# Nanobody side chains at a strand edge of a CENP-V/GFA protein

An exposed strand edge poses a mixed chemical problem: its backbone offers hydrogen bonds, while the side chains around it range from oily to charged. The site on this target, a CENP-V/GFA domain-containing protein from Hyphomicrobiales, combined such an edge with aromatic rings, arginines, glutamates and glycine-containing loops.

Target sequence: MGELTGKCLCGGVRLRVKGAIIGANHCHCESCRRATSSPVTSFFTVASQDGFLEGEPLRFFASSPGVKRGFCSHCGAPLSYQSDQRPGETDFYVMLLEEPAAITMRQHDHWNERVGWLNVVDDLPKDEG

Starting binder, a 121-residue nanobody: QVQLVETGGGLVQPGGSLRLSCTASGFDFSYAFLNWVRQAPGKGLEWLSSIGGDRGYITYADSVKGRFTISRDNAKNTLYLQMNSLQPDDTAVYFCARIVYSLADGEISYWGQGTQVTVSS

This is the structural model for those sequences.
């Protein structure tokens, strides 16, 4: 697997990812919806040692105990998510990638929290939690 | 291995100009976010300017805005700092730096050895 690259909206923070993709999910939870102002957010997961961010406007926000969210302070784009409940793993937003189609999505998470007017039709597993 | 080498420093009269260069190797220069930082005698590090790989993101410290211009030549793997209207308090060692955030290890910084700029009559 080659290296994946991406950037925030303004280009001020660049993403580089090496190694295997551990997971890829559509998250419907309220926290993800508020963090992005979007009805669903698509993540992919790598070992934290394989994820790199570079750029002066990179900042982190501690949104709750044990949770750290990276974002661009210039354009506001959310970049990364880490939780102490999943040590050694980092989630990045799929749409940061130069080629987001390189990620094969695997499941929906927190399906019970989805917004009712959004109709997502696919054969992926829908996990309630 | 990452290497950054600054050149172009020297002695200049007040009001003069210098252009610093930083030649880079050991990483994808065109993708990197690069910085100029200086250290005046007996003082701490002062960040001066940053430039993104696409050159669309450029920022300056207020102390140098309007006088200094950061630029890059990706074909030559070289970062530049054009310094105009130099004054004695611009006397410092000037460093180029690359700062990367590892999601496992935190901030990792790479520095050159620096080049001395002296502004004196």
């Amino acid at each position: 697997m080659g290296e994946l690259t991406g950037k925030c909206l303004c280009g001020g923070v660049r993403l580089r990812v090496k190694g295997a993709i551990i997971g890829a999910n559509h998250c419907h939870c309220e926290s993800c919806r508020r963090a992005t102002s979007s009805p669903v957010t698509s993540f992919f997961t790598v070992a934290s040692q394989d994820g790199f961010l570079e750029g002066e406007p990179l900042r982190f926000f501690a949104s709750s105990p044990g949770v750290k969210r990276g974002f661009c302070s210039h354009c506001g784009a959310p970049l990364s998510y880490q939780s102490d409940q999943r040590p050694g793993e980092t989630d990045f937003y799929v749409m940061l990638l130069e080629e987001p189609a390189a990620i094969t999505m695997r499941q929906h998470d927190h399906w019970n929290e989805r917004v009712g007017w959004l109709n997502v039709v696919d054969d992926l597993p829908k996990d309630e939690g | 291995q990452v290497q950054l080498v600054e050149t172009g420093g020297g002695l200049v009269q007040p009001g003069g100009s210098l252009r610093l260069s930083c030649t880079a190797s050991g990483f994808d220069f065109s993708y990197a976010f690069l910085n100029w930082v200086r250290q005046a005698p007996g003082k701490g590090l002062e960040w001066l300017s940053s430039i993104g790989g696409d050159r669309g993101y450029i920022t300056y410290a207020d102390s140098v805005k309007g006088r200094f211009t950061i630029s890059r030549d990706n074909a030559k793997n070289t970062l530049y700092l054009q310094m105009n209207s130099l004054q004695p308090d611009d006397t410092a060692v000037y460093f180029c730096a690359r700062i990367v955030y590892s999601l496992a290890d935190g901030e990792i910084s790479y520095w050159g050895q620096g080049t001395q700029v002296t502004v004196s009559s």

All structures and binding outcomes described here were computed, and none was measured. Residues are numbered sequentially along each chain, not by an antibody scheme. Each mutant was made from the best design so far, called the reference, and compared with it.

## The CDR1 contact and the CDR3 tip

The first swap, F33Y, added a hydroxyl to a CDR1 ring that lay against target G12, E54, G55 and E56. The variant showed no predicted gain or loss, and the starting design remained the reference. Tyrosine preserved this position's backbone hydrogen bond to target E54, but target E56 lost both its contact with the ring and its hydrogen bond to binder Y57. The hydroxyl apparently found no useful partner.

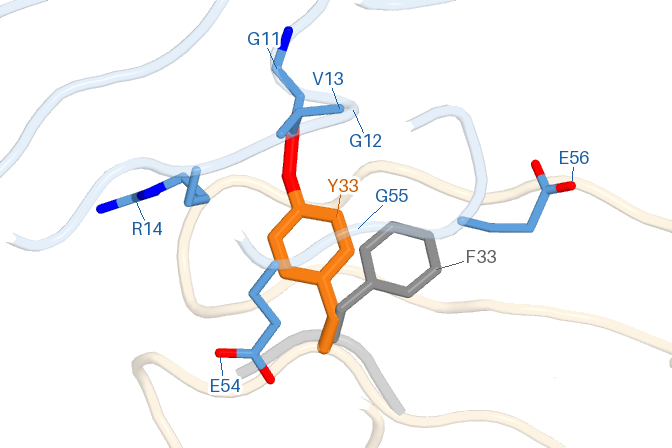
F33Y, with the old side chain in gray, the new one in orange, and target residues including G12, E54, G55 and E56 in blue. Each close-up shows one of several predicted models, with close polar atoms joined by dashes; the description keeps to bonds found in a majority of the models.

L103H replaced a CDR3 leucine nestled among target S48, G51, F52, L53, Q82, T90 and F92, with its backbone hydrogen-bonded to G51 and Q82. The variant showed far poorer predicted binding and was dropped. It could not be placed on the target with confidence, so its contacts were unknown. A polar, flat imidazole probably suited this largely nonpolar pocket poorly.

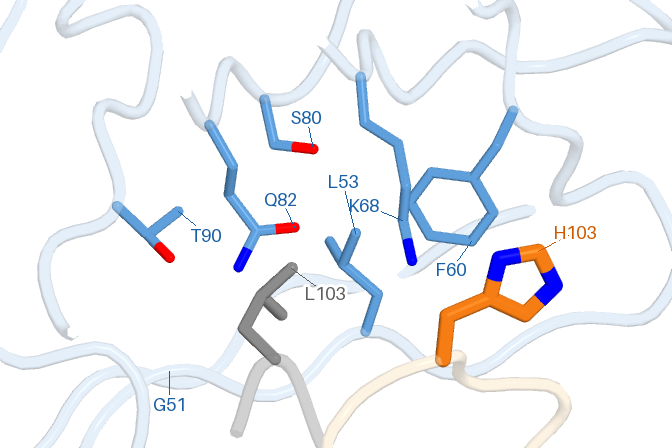
L103H laid onto the earlier design's pose, among target residues including G51, L53, F60, Q82 and T90.

The next mutant combined S50M, R98I, V100I and L103V. In the reference, binder S50 grazed target E56, R98 formed a salt bridge with target E54, V100 rested on target F52 and E54, and L103 occupied its pocket. With these swaps, the binder was predicted to hold the target less firmly, and none was kept. M50 reached target G55 and E56, and I100 retained the valine's partners. However, I98 gave up the salt bridge, and the shorter V103 lost target F52, L53 and the hydrogen bond to Q82. Either loss could have contributed, but neither was isolated.

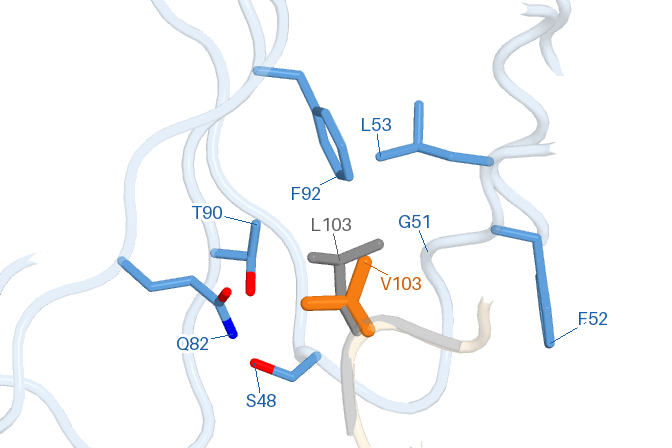
L103V with target S48, G51, F52, L53, Q82, T90 and F92.

S102N changed a CDR3 serine that leaned on target F52. Given this swap, the binder was expected to bind better, and the mutant became the reference. Asparagine stayed against F52, extended to target Q49 and hydrogen-bonded to its backbone. The longer side chain likely carried a hydrogen-bond donor across a gap that serine could not span.

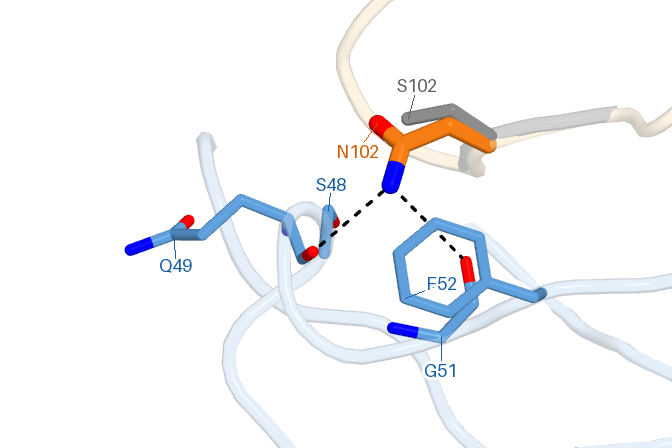
S102N beside target S48, Q49, G51 and F52.

## Beside the target's arginines

G52A added a methyl group at a CDR2 position that had no lasting contact with the target. The variant was a keeper, with better predicted binding, and became the reference. A52 only brushed target R14, but its neighbors shifted: binder Y57 traded target P57 and a hydrogen bond to E56 for target G11 and a hydrogen bond to H74, and binder Y31 left target R14. The benefit may have been indirect, since alanine restricts a backbone more than glycine does.

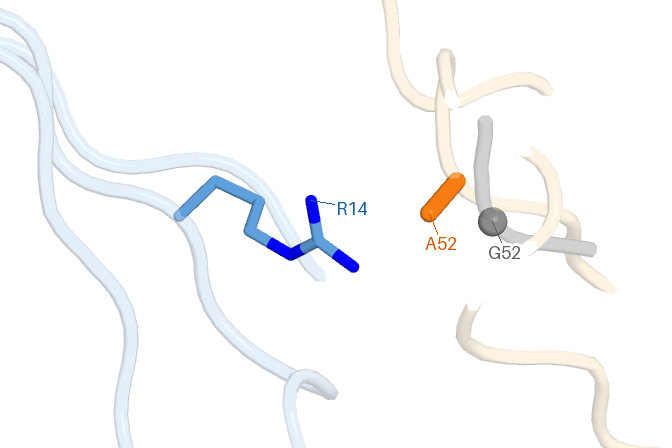
G52A near target R14.

Y31L replaced a CDR1 tyrosine that now lay against target R16. The variant showed unchanged binding in the prediction and was not adopted. Leucine made only glancing contact with target E3, R16 and E54, suggesting that the ring had contributed little.

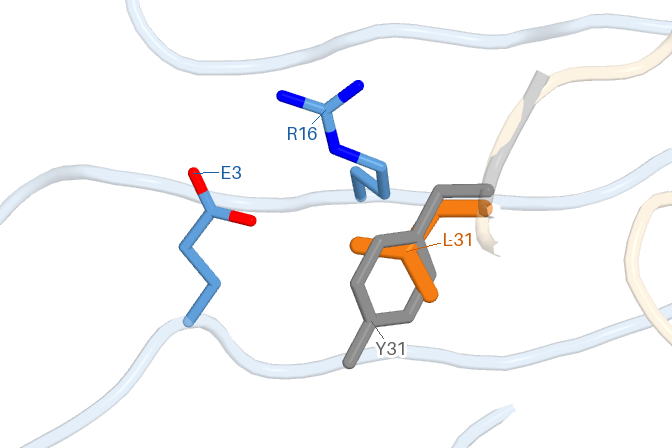
Y31L near target E3 and R16.

## CDR3 along the strand edge

V100N put an amide in place of the valine resting on target F52 and E54. With it, the modelled binder held the target just as firmly, and the reference stood. N100 kept F52 but lost E54, while binder Y31 gained a hydrogen bond to the backbone of target L15. The position appeared not to require a nonpolar side chain.

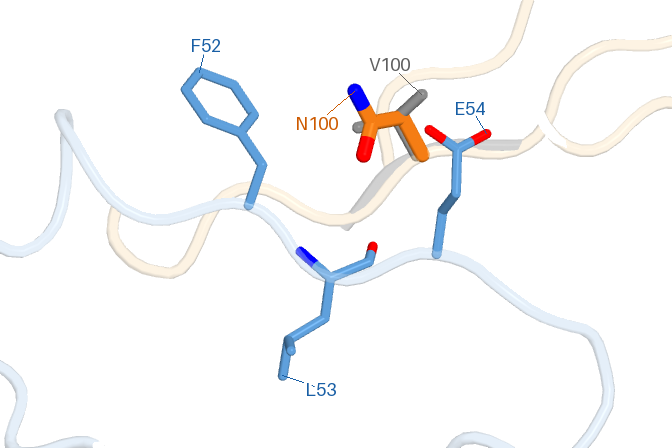
V100N alongside target F52, L53 and E54.

N102F replaced the asparagine that, in this reference, touched target Q49 and F52 and hydrogen-bonded to the backbones of Q49 and G51. Given phenylalanine, the binder was expected to bind far worse, so N102 stayed. The ring merely skimmed target G51 and F52, and neighboring L103 lost target F60 and Q82 while gaining F52. Removing the hydrogen bonds and unsettling the leucine probably both carried a cost.

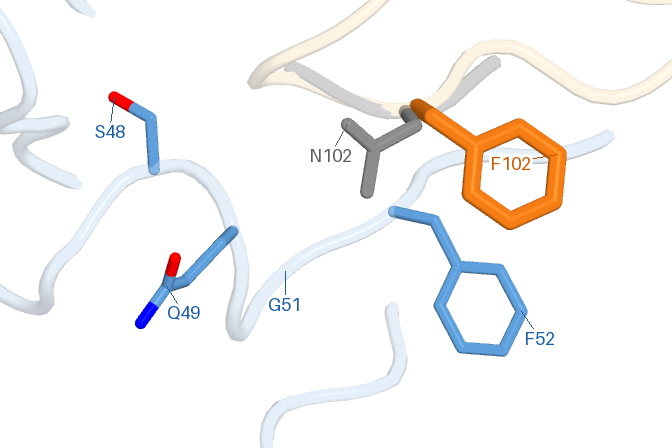
N102F beside target S48, Q49, G51 and F52.

## CDR2 and its surroundings

G56N gave a side chain to a CDR2 glycine that lightly touched target R14. The variant brought neither gain nor loss in predicted binding and was set aside. Asparagine's contact with R14 was equally faint, as would fit a position at the rim of the interface.

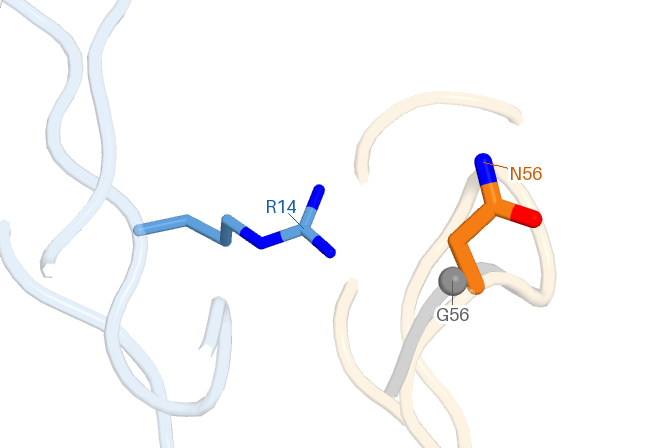
G56N near target R14.

D54G removed the binder carboxylate that formed a salt bridge with target R14. The variant showed poorer computed binding and was dropped. Glycine scarcely reached the arginine, and CDR1 rearranged, with Y31 moving from target R16 to R14 and F33 leaving target G12 and R14 for E56. The lost charge pair was the simplest explanation, although a looser loop may have added to it.

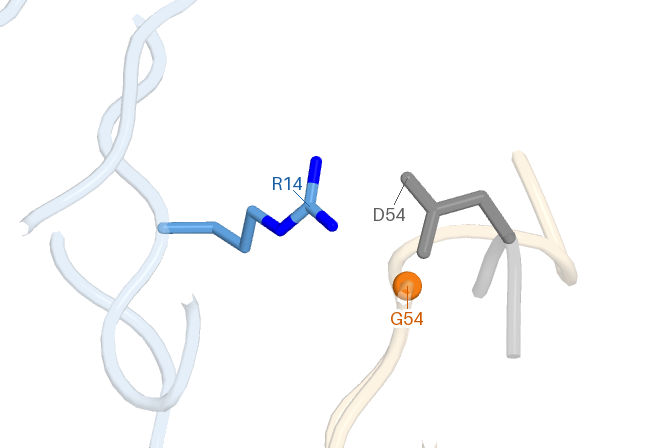
D54G facing target R14.

Another mutant combined Y31F and I108K with the reversions A52G and N102S. Beforehand, Y31 lay on target R16, A52 brushed target R14, N102 bonded to the target backbone, and I108 had no stable partner. With these swaps, the binder was predicted to hold the target far less firmly, and the reference stood. F31 contacted target R14 and R16, G52 and K108 made no lasting contact, and S102 kept only target F52. Undoing two earlier gains plausibly explained the decline, though the effects of Y31F and I108K could not be separated from it.

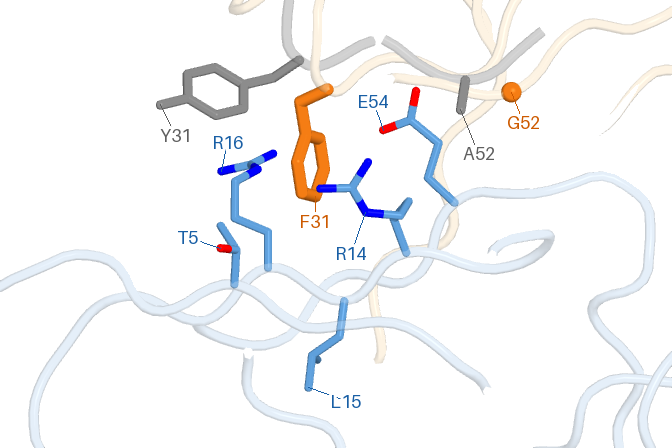
Y31F and A52G with target T5, R14, L15, R16 and E54.

Y57E replaced the CDR2 ring that covered target C10, G11, G12 and H74 and hydrogen-bonded to that histidine. Given glutamate, the binder was expected to bind far worse, and Y57 was retained. E57 only grazed target G11, G12 and H74, and binder F33 also lost G12. Glycines leave their backbone open to a flat ring, and a flexible, strongly hydrated carboxylate was probably a poor cover for that surface.

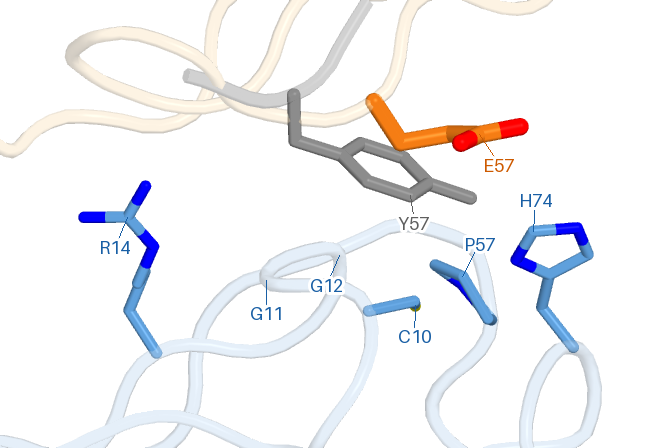
Y57E opposite target residues including C10, G11, G12 and H74.

## CDR3 at the target's helix

A104S added a hydroxyl to an alanine that sat against target S48 and Q49 and shared a backbone hydrogen bond with S48. The variant gave no predicted gain or loss and was not carried forward. Serine reproduced the same contacts, likely because the backbone bond could form with either small side chain.

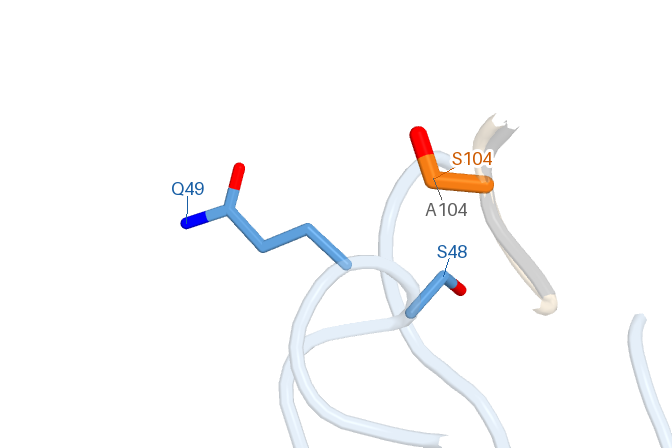
A104S against target S48 and Q49.

N102D substituted a carboxylate of similar shape for the amide bonded to the backbones of target Q49 and G51. The variant showed poorer predicted binding and was rejected. D102 kept only target F52, and binder L103 again lost target F60 and Q82. Charged aspartate cannot donate a side-chain hydrogen bond to a backbone carbonyl, which suggested that asparagine's value lay in its donor group more than its size.

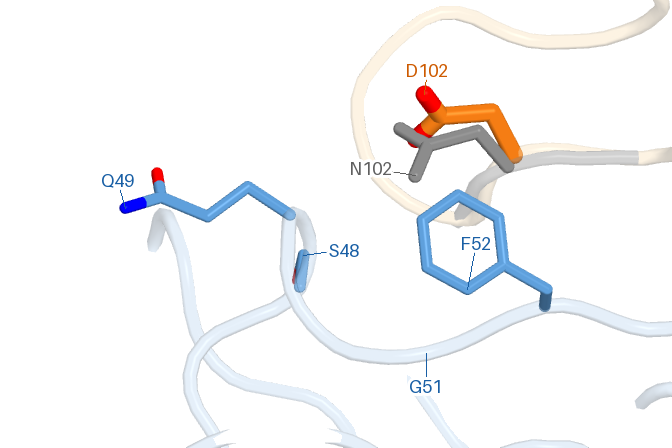
N102D beside target S48, Q49, G51 and F52.

## CDR1 and the base of CDR3

Y31L, F33V, I108K and S109T were introduced together. Binder Y31 had rested on target R16, and F33 on target G12, R14, E54 and G55, whereas I108 and S109 had no persistent target contact. With these swaps, the modelled binder held the target more firmly, and the mutant became the reference. V33 retained target R14 and E54, including the backbone hydrogen bond to E54, which L31 just brushed. K108 and T109 still had no stable partners, and binder Y57 lost its hydrogen bond to target H74. These contacts did not explain the gain, and no single swap could be credited.

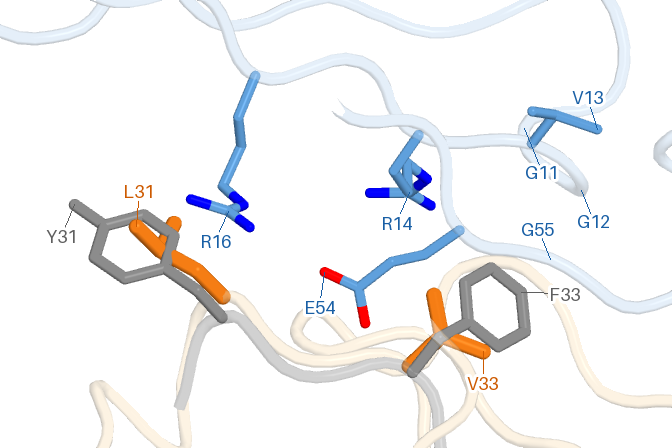
F33V and Y31L with target residues including G12, R14, R16, E54 and G55.

## Across the target's loops

S50Y, G56Y, Y57F and V100I were also combined. In the reference, S50 lightly touched target E56, and G56 target C10 and R14. Y57 covered target C10, G11, G12, P57 and H74, and V100 met target F52 and E54. Given these swaps, the binder was expected to bind far worse, and they were discarded. Y50 gained contact with target E56 and P57 and a hydrogen bond to the G12 backbone, while F57 lost target G11 and P57. Y56 found no steady partner, and I100 matched the valine's contacts. The bulky Y50 may have displaced the ring at position 57, but the cause was not isolated.

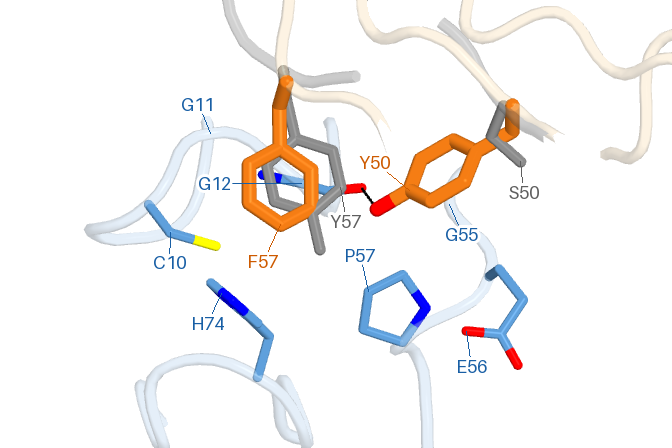
Y57F and S50Y with target residues including C10, G11, G12, E56, P57 and H74.

## The interface as a whole

The best design carried Y31L, F33V, G52A, S102N, I108K and S109T. Its predicted binding was far better than that of the starting nanobody, and its interface was modelled with confidence.

Final sequence: QVQLVETGGGLVQPGGSLRLSCTASGFDFSLAVLNWVRQAPGKGLEWLSSIAGDRGYITYADSVKGRFTISRDNAKNTLYLQMNSLQPDDTAVYFCARIVYNLADGEKTYWGQGTQVTVSS

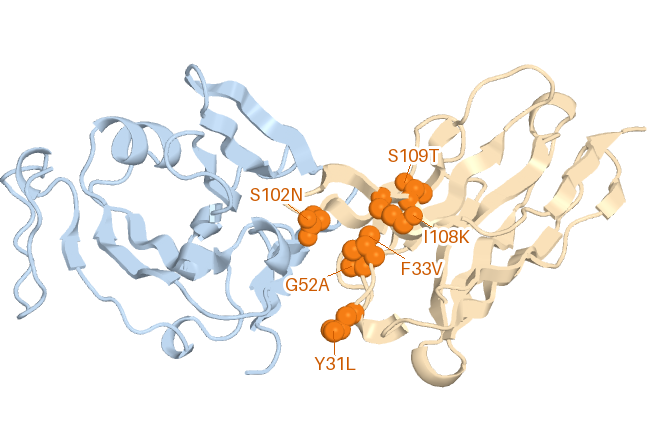
The final complex, with the target in pale blue, the binder in pale orange, and side chains that differ from the start as orange spheres.

The predictions favored a CDR3 that followed the target's backbone, with binder Y101, L103 and A104 hydrogen-bonding to target L53, G51 and S48, respectively. Within that stretch, they favored leucine at 103 to fill the pocket and asparagine at 102 to donate to the target backbone. In CDR2, they favored alanine over glycine at 52, aspartate at 54 opposite target R14, and tyrosine at 57 over the target's G11 and G12. Binder R98 kept its salt bridge to target E54, although it was never changed alone. Binder positions 31, 33, 56, 100 and 104 tolerated the single swaps tried, and neither 31 nor 33 needed a ring.

The predictions disfavored histidine at binder position 103, a bulky ring or an acid at 102, an acid at 57, and loss of the carboxylate at 54. Adding tyrosines at 50 and 56 also warranted caution, though that evidence came only from a combined mutant.